# Substitutions in a nanobody against a GIY-YIG protein

The target was a bacterial protein containing a GIY-YIG domain, a fold well known from nucleases. Its binding site combined a stretch of β-strand with neighbouring helices and loops.

Target sequence: MQNSWFYILKCSDDSFYCGCTSNLENRINEHKLGKFKGYTSARLPVKLVYSQEFSDIIDAISAERQIKKWSRKKKEALINGDFDLLHELAKCKNETASDNK

Starting nanobody: QVQLQESGGGLVQPGSSLRLSCAASGFTFGYSNMAWVRQAPGKGPEWVSSINFDGDKKWYATSVKGRFSISRDNPSKTLYLQMNSLRPEDSAVYYCARFNVLDLGHPFGYRGQGTQVTVSS

Backbone model:
Amino acid sequence: MQNSWFYILKCSDDSFYCGCTSNLENRINEHKLGKFKGYTSARLPVKLVYSQEFSDIIDAISAERQIKKWSRKKKEALINGDFDLLHELAKCKNETASDNK
Amino acid sequence: QVQLQESGGGLVQPGSSLRLSCAASGFTFGYSNMAWVRQAPGKGPEWVSSINFDGDKKWYATSVKGRFSISRDNPSKTLYLQMNSLRPEDSAVYYCARFNVLDLGHPFGYRGQGTQVTVSS
């Protein structure tokens, strides 16, 4: 069984980065070392704040695609384990519409 | 193969304490958020408590806050629920569960067979 992962990093500017990978520990270390030119390398240090393992890479990709679009409030609720807030926010299928200006 | 095996339930009197355990295997326990969920006969599942992957953040349903304490031991791949001041309304089958972000309506998509807790006067 190949493990796949969705993960969230908290960056130095308090922003969140969402990704997926087949090797969580290695990928997080690469981010911490600035190996990827772009978002996280410009915002070091980074810290792992959420992860979820999947048995199917398709599910990890789906999680990344959906959750990266979530409002900051919903991402924070997920990270903090605030399931009451997550449940309330899930009633709105268009997650991003609740906080948009 | 993911397996979760709950134990430590029993028949107790109101005001008693019980400690539930959950042995986990077949997944990377130390990177998984875990939860306890309970289900009484004729009712839907009720979230009880959650703990994040490294154990430094814990959450409780209002109905159990102050009485229950969740913990984990990642080296032994074990999740715990300390239940104090038990009440008859705590009677249920208790399940150890993994969080699943893809199903927010039922975020506890994988769970064990459960352990029965019965609190009777």
């Amino acid at each position: 069984m190949q493990n796949s992962w969705f993960y969230i990093l908290k960056c130095s500017d308090d922003s969140f980065y969402c990704g997926c990978t087949s090797n969580l520990e290695n990928r997080i270390n690469e981010h911490k070392l600035g190996k990827f030119k772009g978002y996280t390398s410009a915002r070091l240090p980074v810290k792992l704040v959420y992860s979820q393992e999947f048995s199917d890479i398709i599910d990890a990709i789906s999680a990344e695609r959906q959750i990266k679009k979530w409002s900051r409030k919903k991402k924070e609720a997920l990270i903090n384990g605030d399931f009451d807030l997550l449940h309330e926010l899930a009633k709105c299928k268009n997650e991003t519409a609740s906080d948009n200006k | 193969q993911v397996q979760l095996q709950e134990s430590g339930g029993g028949l107790v009197q109101p005001g008693s304490s019980l400690r539930l355990s959950c042995a986990a295997s077949g997944f990377t326990f130390g990177y998984s958020n875990m939860a306890w969920v309970r289900q009484a006969p004729g009712k839907g599942p009720e979230w009880v408590s959650s703990i994040n992957f490294d154990g430094d953040k814990k959450w409780y349903a209002t109905s159990v806050k102050g009485r229950f304490s969740i913990s984990r031991d990642n080296p032994s791949k074990t999740l715990y629920l300390q239940m104090n001041s038990l009440r008859p309304e705590d009677s249920a089958v208790y399940y150890c569960a993994r969080f699943n972000v893809l199903d927010l309506g039922h975020p506890f998509g994988y769970r064990g067979q459960g352990t029965q807790v019965t609190v009777s006067s």

All structures and binding effects described here were computed, not measured. Residues are numbered sequentially along each chain, without an antibody numbering scheme.

In the starting model, the nanobody's CDR1 and CDR3 loops formed hydrogen bonds along the target strand from Ser51 to Glu53. CDR3 also reached the helices, while CDR2 met target Leu48, Val49 and Asn80. Each variant changed one nanobody residue and was compared with its parent, the best design up to that point.

## Leucine in place of Phe99

Phe99, in CDR3, rested against target Leu78, Phe83 and Leu86 and made a backbone hydrogen bond to Gln52. Leucine left predicted binding about the same. It lost only the Leu86 contact, suggesting that an aromatic ring was not required.

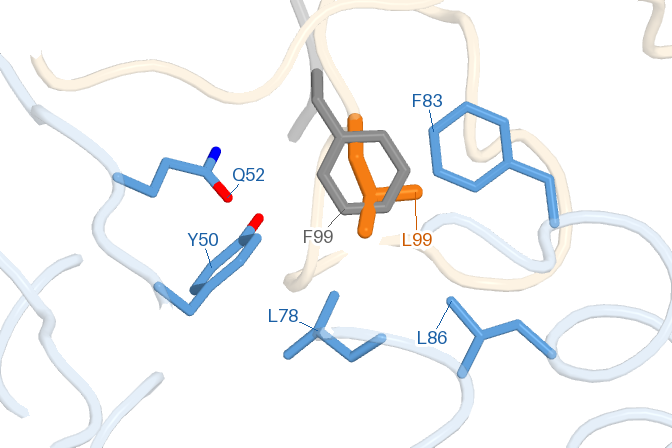
Leucine (orange) in place of Phe99 (gray), with target residues including Leu78, Phe83 and Leu86 in blue. These views use one predicted model apiece and draw its polar contacts as dashes; the discussion ignores those that don't recur across predictions.

## Isoleucine in place of Phe99

Isoleucine, which branches close to the backbone, replaced the same ring beside target Leu78, Phe83 and Leu86. The modelled interaction was essentially unchanged. Only the Phe83 contact remained, so the others appeared dispensable.

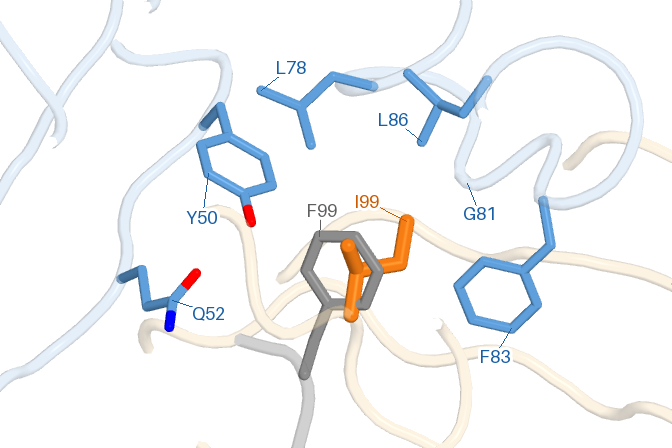
Isoleucine in place of Phe99, near target Gln52, Leu78 and Phe83.

## Alanine in place of Asn33

Asn33, in CDR1, lay against target Tyr50. Trimming it to alanine was expected neither to help nor to hurt. Alanine made no lasting contact, which implied that asparagine had contributed little.

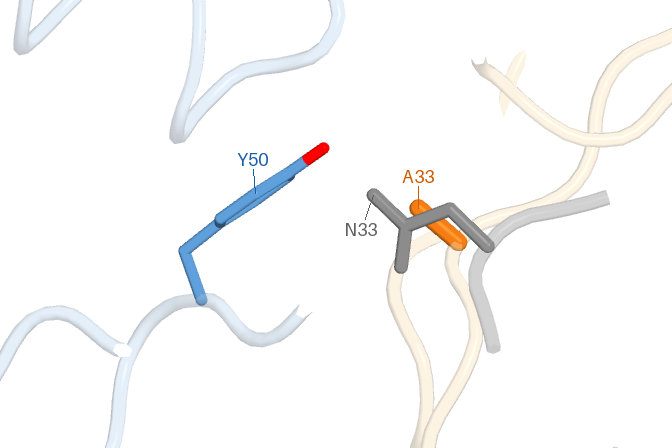
Alanine in place of Asn33, shown with target Tyr50.

## Tyrosine in place of Leu104

CDR3's Leu104 touched target Trp70 and Ala90. With tyrosine there, predicted binding held level. The larger side chain kept both partners, apparently with room to spare. Elsewhere, nanobody Val101 gained a contact with target Phe54, while nanobody Phe108 lost its contact with target Phe83.

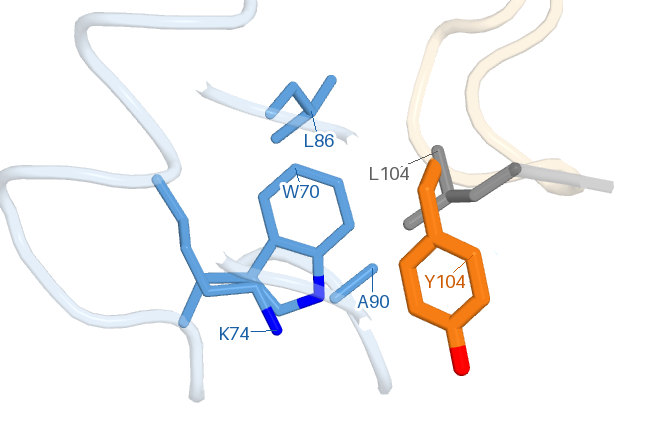
Tyrosine in place of Leu104, beside target Trp70 and Ala90.

## Asparagine in place of His106

His106 sat in CDR3 without a consistent partner on the target. Asparagine made no appreciable difference to the modelled interaction. It found no partner either, as would suit a position outside the interface.

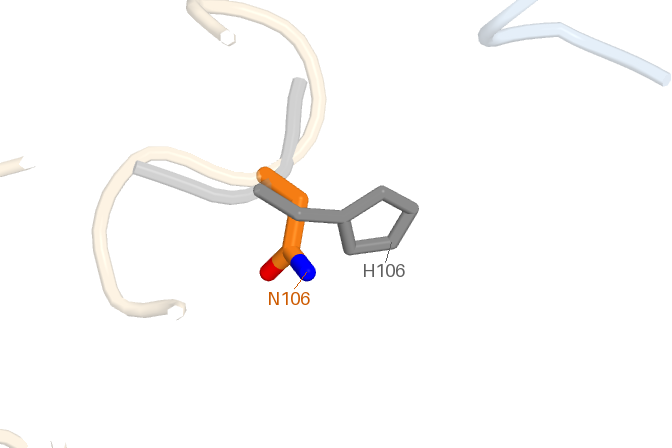
Asparagine in place of His106, with no target residue close enough to show.

## Lysine in place of Leu102

Leu102, also in CDR3, nestled against target Phe54, Asp59 and Ala63. The lysine variant was predicted to bind much like the parent. Lysine kept Phe54 and hydrogen-bonded to target Ser62, and nanobody Val101 also reached Phe54. These gains may have offset the lost packing.

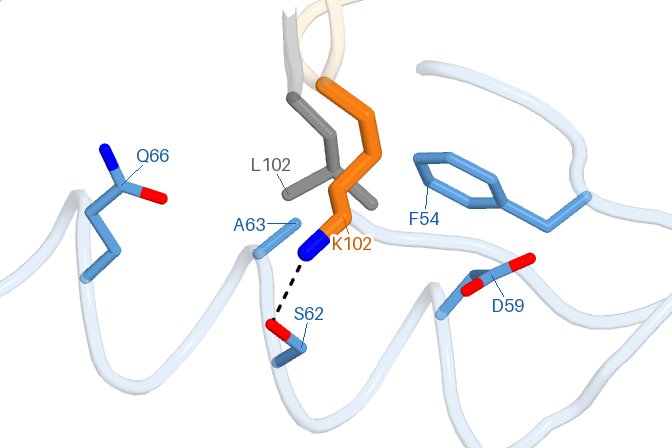
Lysine in place of Leu102, near target Phe54, Asp59 and Ser62.

## Tyrosine in place of Phe99

This substitution added a hydroxyl to the ring that touched target Leu78, Phe83 and Leu86. Computed binding hardly moved. Tyrosine kept the backbone bond to Gln52 but leaned on target Tyr50 instead, apparently an even trade.

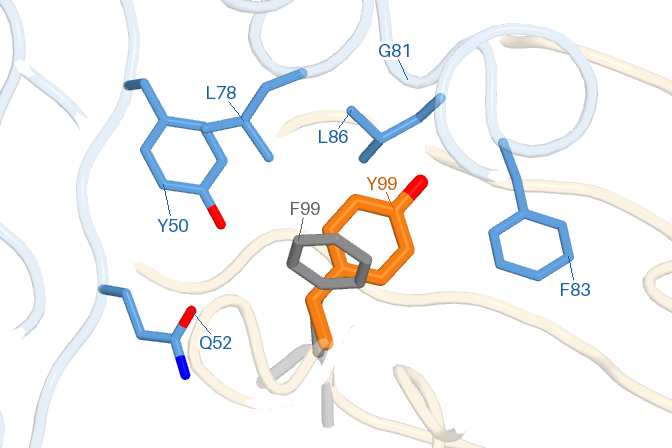
Tyrosine in place of Phe99, among target Tyr50, Leu78 and Phe83.

## Phenylalanine in place of Asn33

A large aromatic ring replaced the small amide next to target Tyr50. No real change in binding was predicted. Despite its bulk, phenylalanine still engaged only Tyr50.

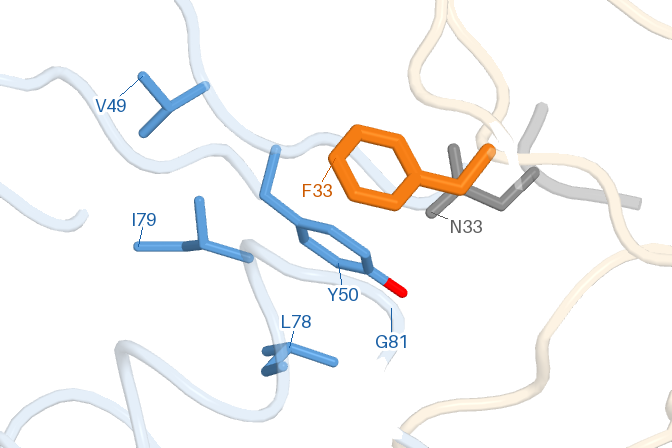
Phenylalanine in place of Asn33, with target Tyr50, Leu78 and Gly81.

## Glutamine in place of Tyr31

Tyr31, in CDR1, fitted against target Trp5, Leu24 and Leu48, with a backbone hydrogen bond to Ser51. Glutamine was predicted to weaken binding and was dropped. The variant could not be placed reliably on the target, so its contacts were uncertain. A flexible, polar amide was probably a poor substitute for a broad ring on this hydrophobic patch.

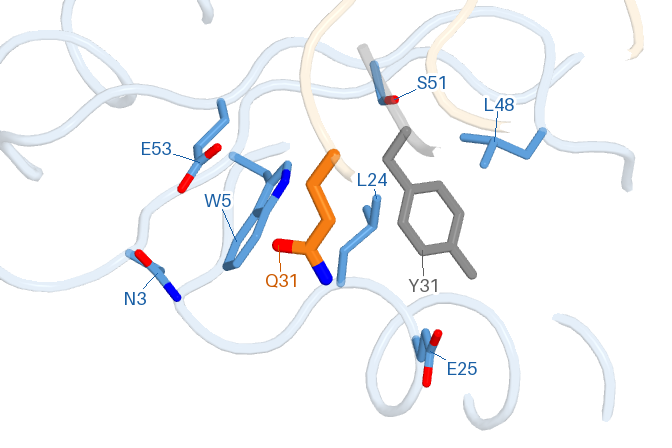
Glutamine in place of Tyr31, shown with target Trp5, Leu24 and Leu48.

## Glycine in place of Ser32

The next CDR1 residue, Ser32, had no stable contact with the target. Removing its side chain left the modelled interaction about as strong as before. Glycine only grazed target Ser51, and the hydroxyl of Ser32 seemed unimportant.

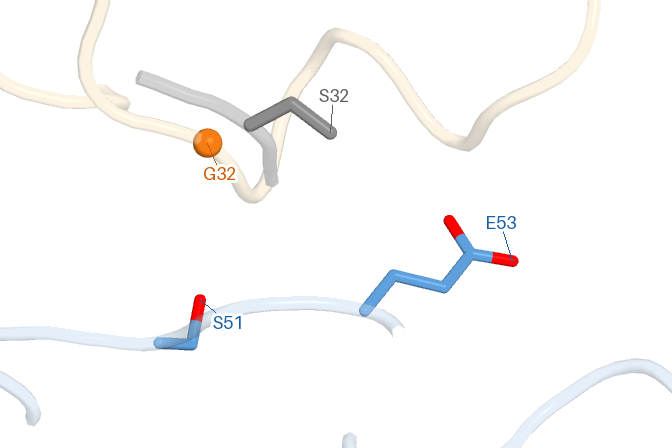
Glycine in place of Ser32, near target Ser51 and Glu53.

## Aspartate in place of Asn33

Aspartate introduced a negative charge where Asn33 met target Tyr50. The predicted effect was neutral. The similarly shaped side chain kept that contact and found no partner for its charge.

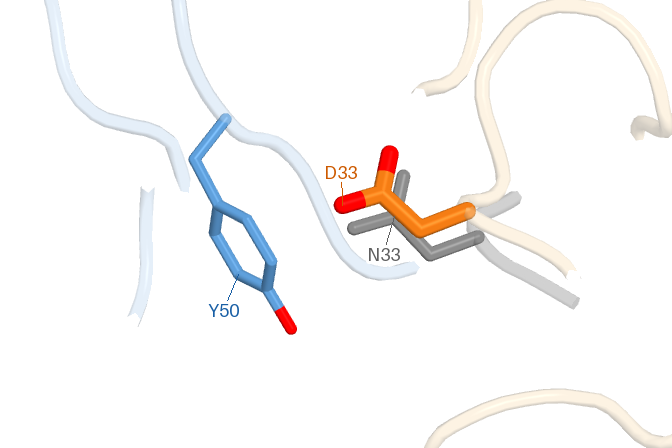
Aspartate in place of Asn33, beside target Tyr50.

## Tyrosine in place of Phe27

Phe27, in CDR1, only brushed target Glu53. Expected binding stayed level with tyrosine, so the starting design remained the parent. The new ring was just as peripheral, although nanobody Val101 picked up a contact with target Trp70.

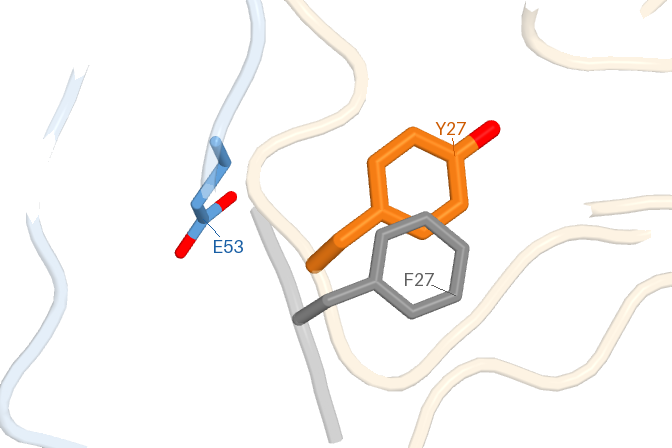
Tyrosine in place of Phe27, shown with target Glu53.

## Asparagine in place of Trp59

Trp59, in CDR2, lay against target Asn80 and hydrogen-bonded to its backbone. Asparagine was predicted to strengthen binding, and this variant became the parent.

The new amide bonded to the backbones of both target Asn80 and Gly81 and rested on Gly81. Nanobody Lys57 also settled against target Ile79 and Asn80. Loops often expose backbone groups that can form hydrogen bonds, and a compact polar side chain probably reached these more easily than a bulky indole.

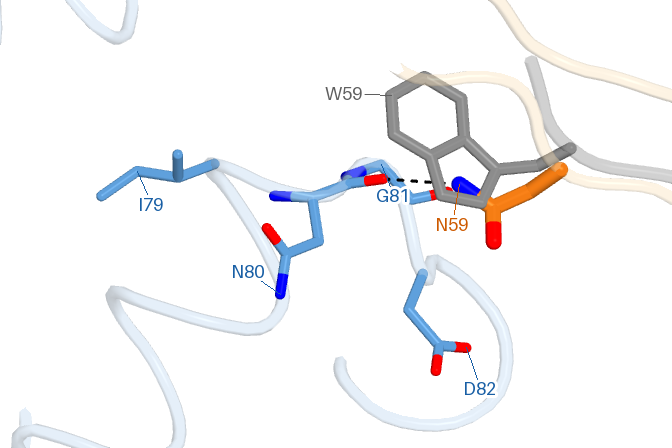
Asparagine in place of Trp59, beside target Ile79, Asn80, Gly81 and Asp82.

## Asparagine in place of Leu102

In the new parent, Leu102 still touched target Phe54, Asp59 and Ala63. Asparagine was predicted neither to boost nor to diminish binding. It kept Phe54 and bonded to the backbone of Asp59. As with lysine, a polar contact may have compensated for reduced packing.

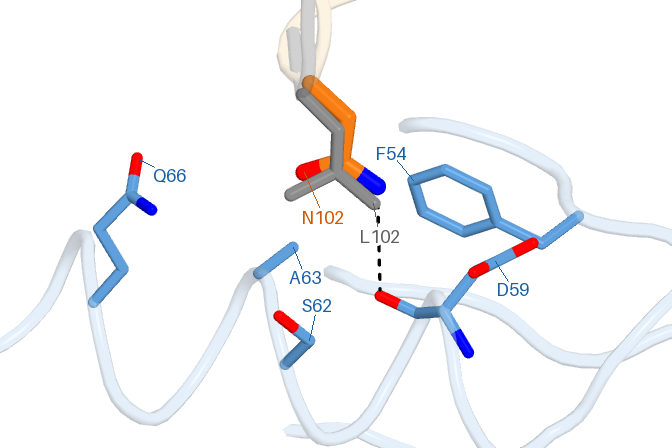
Asparagine in place of Leu102, near target Phe54, Asp59 and Ala63.

## Methionine in place of Asn33

Asn33 still had target Tyr50 as its only partner. With methionine, the modelled interaction got stronger, and the substitution was carried forward alongside Asn59.

Methionine spanned target Tyr50 and Gly81, and nanobody Ser50 also came against Gly81. Alanine, aspartate and phenylalanine had not made that bridge, so flexible reach may have mattered more than hydrophobicity alone. Those variants still carried Trp59, however, which limited the comparison.

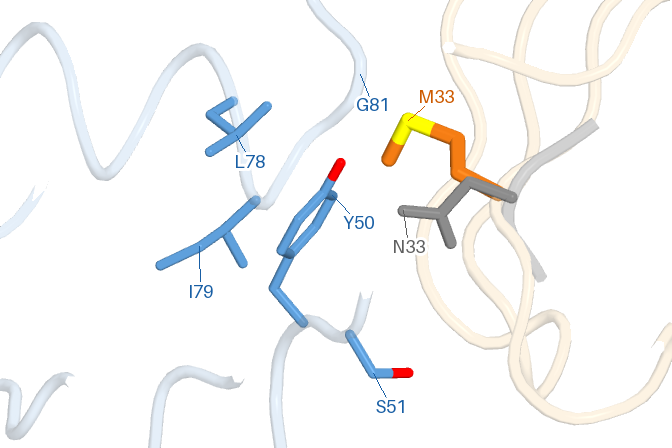
Methionine in place of Asn33, with target Tyr50, Leu78 and Gly81.

## Valine in place of Phe99

Phe99 now touched target Tyr50, Leu78 and Phe83 and retained its backbone bond to Gln52. Valine was predicted to boost binding, and it joined Met33 and Asn59 in the parent.

Valine itself touched only target Phe83, but other nanobody residues adjusted. Trp47 met target Asp82, Asn100 bonded to Gln52, and Val101 shifted its packing from Gln52 to Tyr50, while Asn59 stopped resting on Gly81. The smaller residue may have let its surroundings settle. Its own contact did not explain the gain, since isoleucine had made the same one to no effect in an earlier parent.

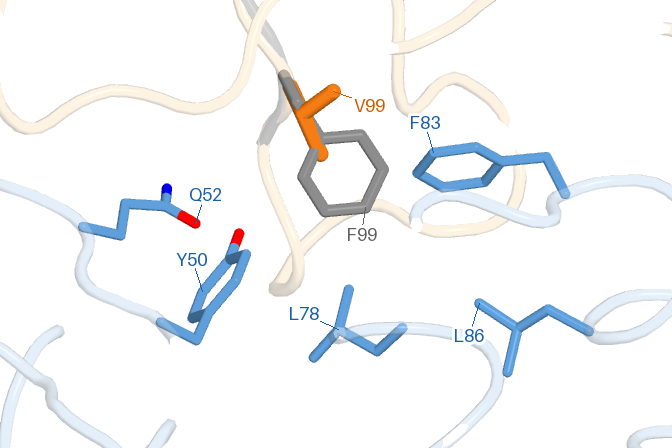
Valine in place of Phe99, among target Tyr50, Gln52 and Phe83.

## Histidine in place of Phe53

CDR2's Phe53 covered target Leu48 and Val49. The histidine variant was expected to bind about as well and was not kept. Both contacts survived, suggesting that a smaller, more polar ring could do the same job.

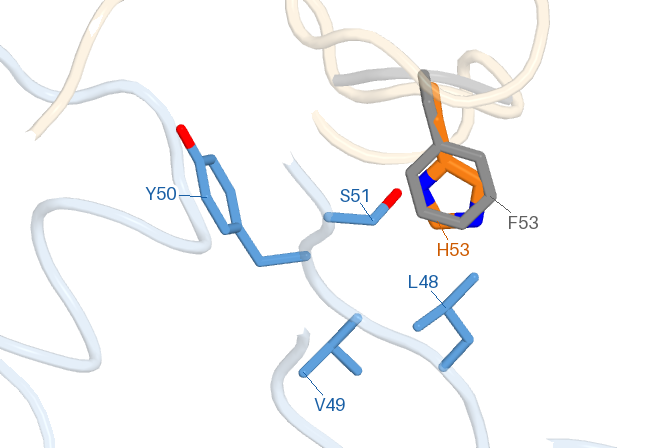
Histidine in place of Phe53, beside target Leu48 and Val49.

## Tyrosine in place of Lys57

Lys57, in CDR2, leaned on target Asn80 in this parent. Tyrosine brought no clear change in predicted binding, so lysine stayed. The ring touched target Ile79 as well as Asn80, but the extra contact apparently added little.

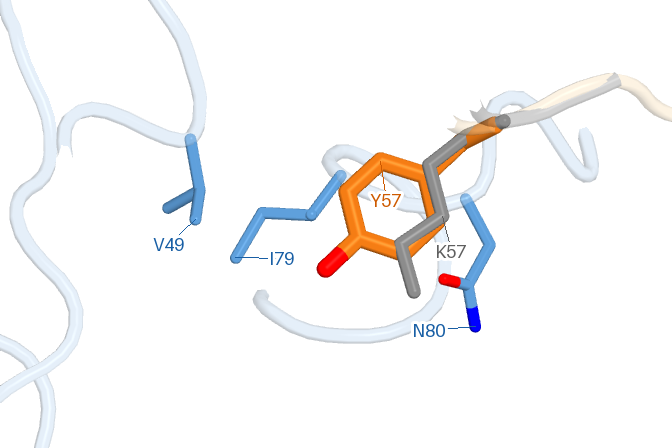
Tyrosine in place of Lys57, near target Ile79 and Asn80.

## The design with Met33, Asn59 and Val99

The best design combined methionine in place of Asn33, asparagine in place of Trp59 and valine in place of Phe99. Its predicted binding was far stronger than that of the starting nanobody, and its interface was modelled with confidence.

Final sequence: QVQLQESGGGLVQPGSSLRLSCAASGFTFGYSMMAWVRQAPGKGPEWVSSINFDGDKKNYATSVKGRFSISRDNPSKTLYLQMNSLRPEDSAVYYCARVNVLDLGHPFGYRGQGTQVTVSS

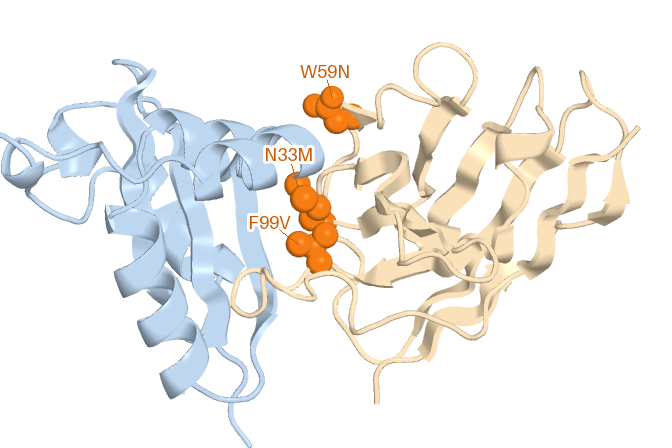
The final complex, with the target in pale blue, the nanobody in pale orange, and Met33, Asn59 and Val99 as orange spheres.

## What this target wants from a binder

The predictions favored keeping nanobody Tyr31 against target Trp5, Leu24 and Leu48. Around the target's Gly81 loop, they favored a compact hydrogen-bonding residue at binder position 59 and a flexible, nonpolar one at 33, where methionine ultimately touched target Tyr50, Gly81 and Phe83. With those in place, a small hydrophobic valine at 99 was preferred to phenylalanine.

Nanobody Thr28, Asn100 and Val101 held the target strand through hydrogen bonds, while Trp47 and Phe108 lay against target Phe83, though none of these was varied. Binder positions 53, 57, 102 and 104 tolerated the alternatives tried without predicted gain.

The change the predictions argued against was replacing the ring at position 31 with a flexible polar side chain such as glutamine. The models also gave no reason to add aromatic bulk, which brought no benefit at positions 33, 57, 99 or 104.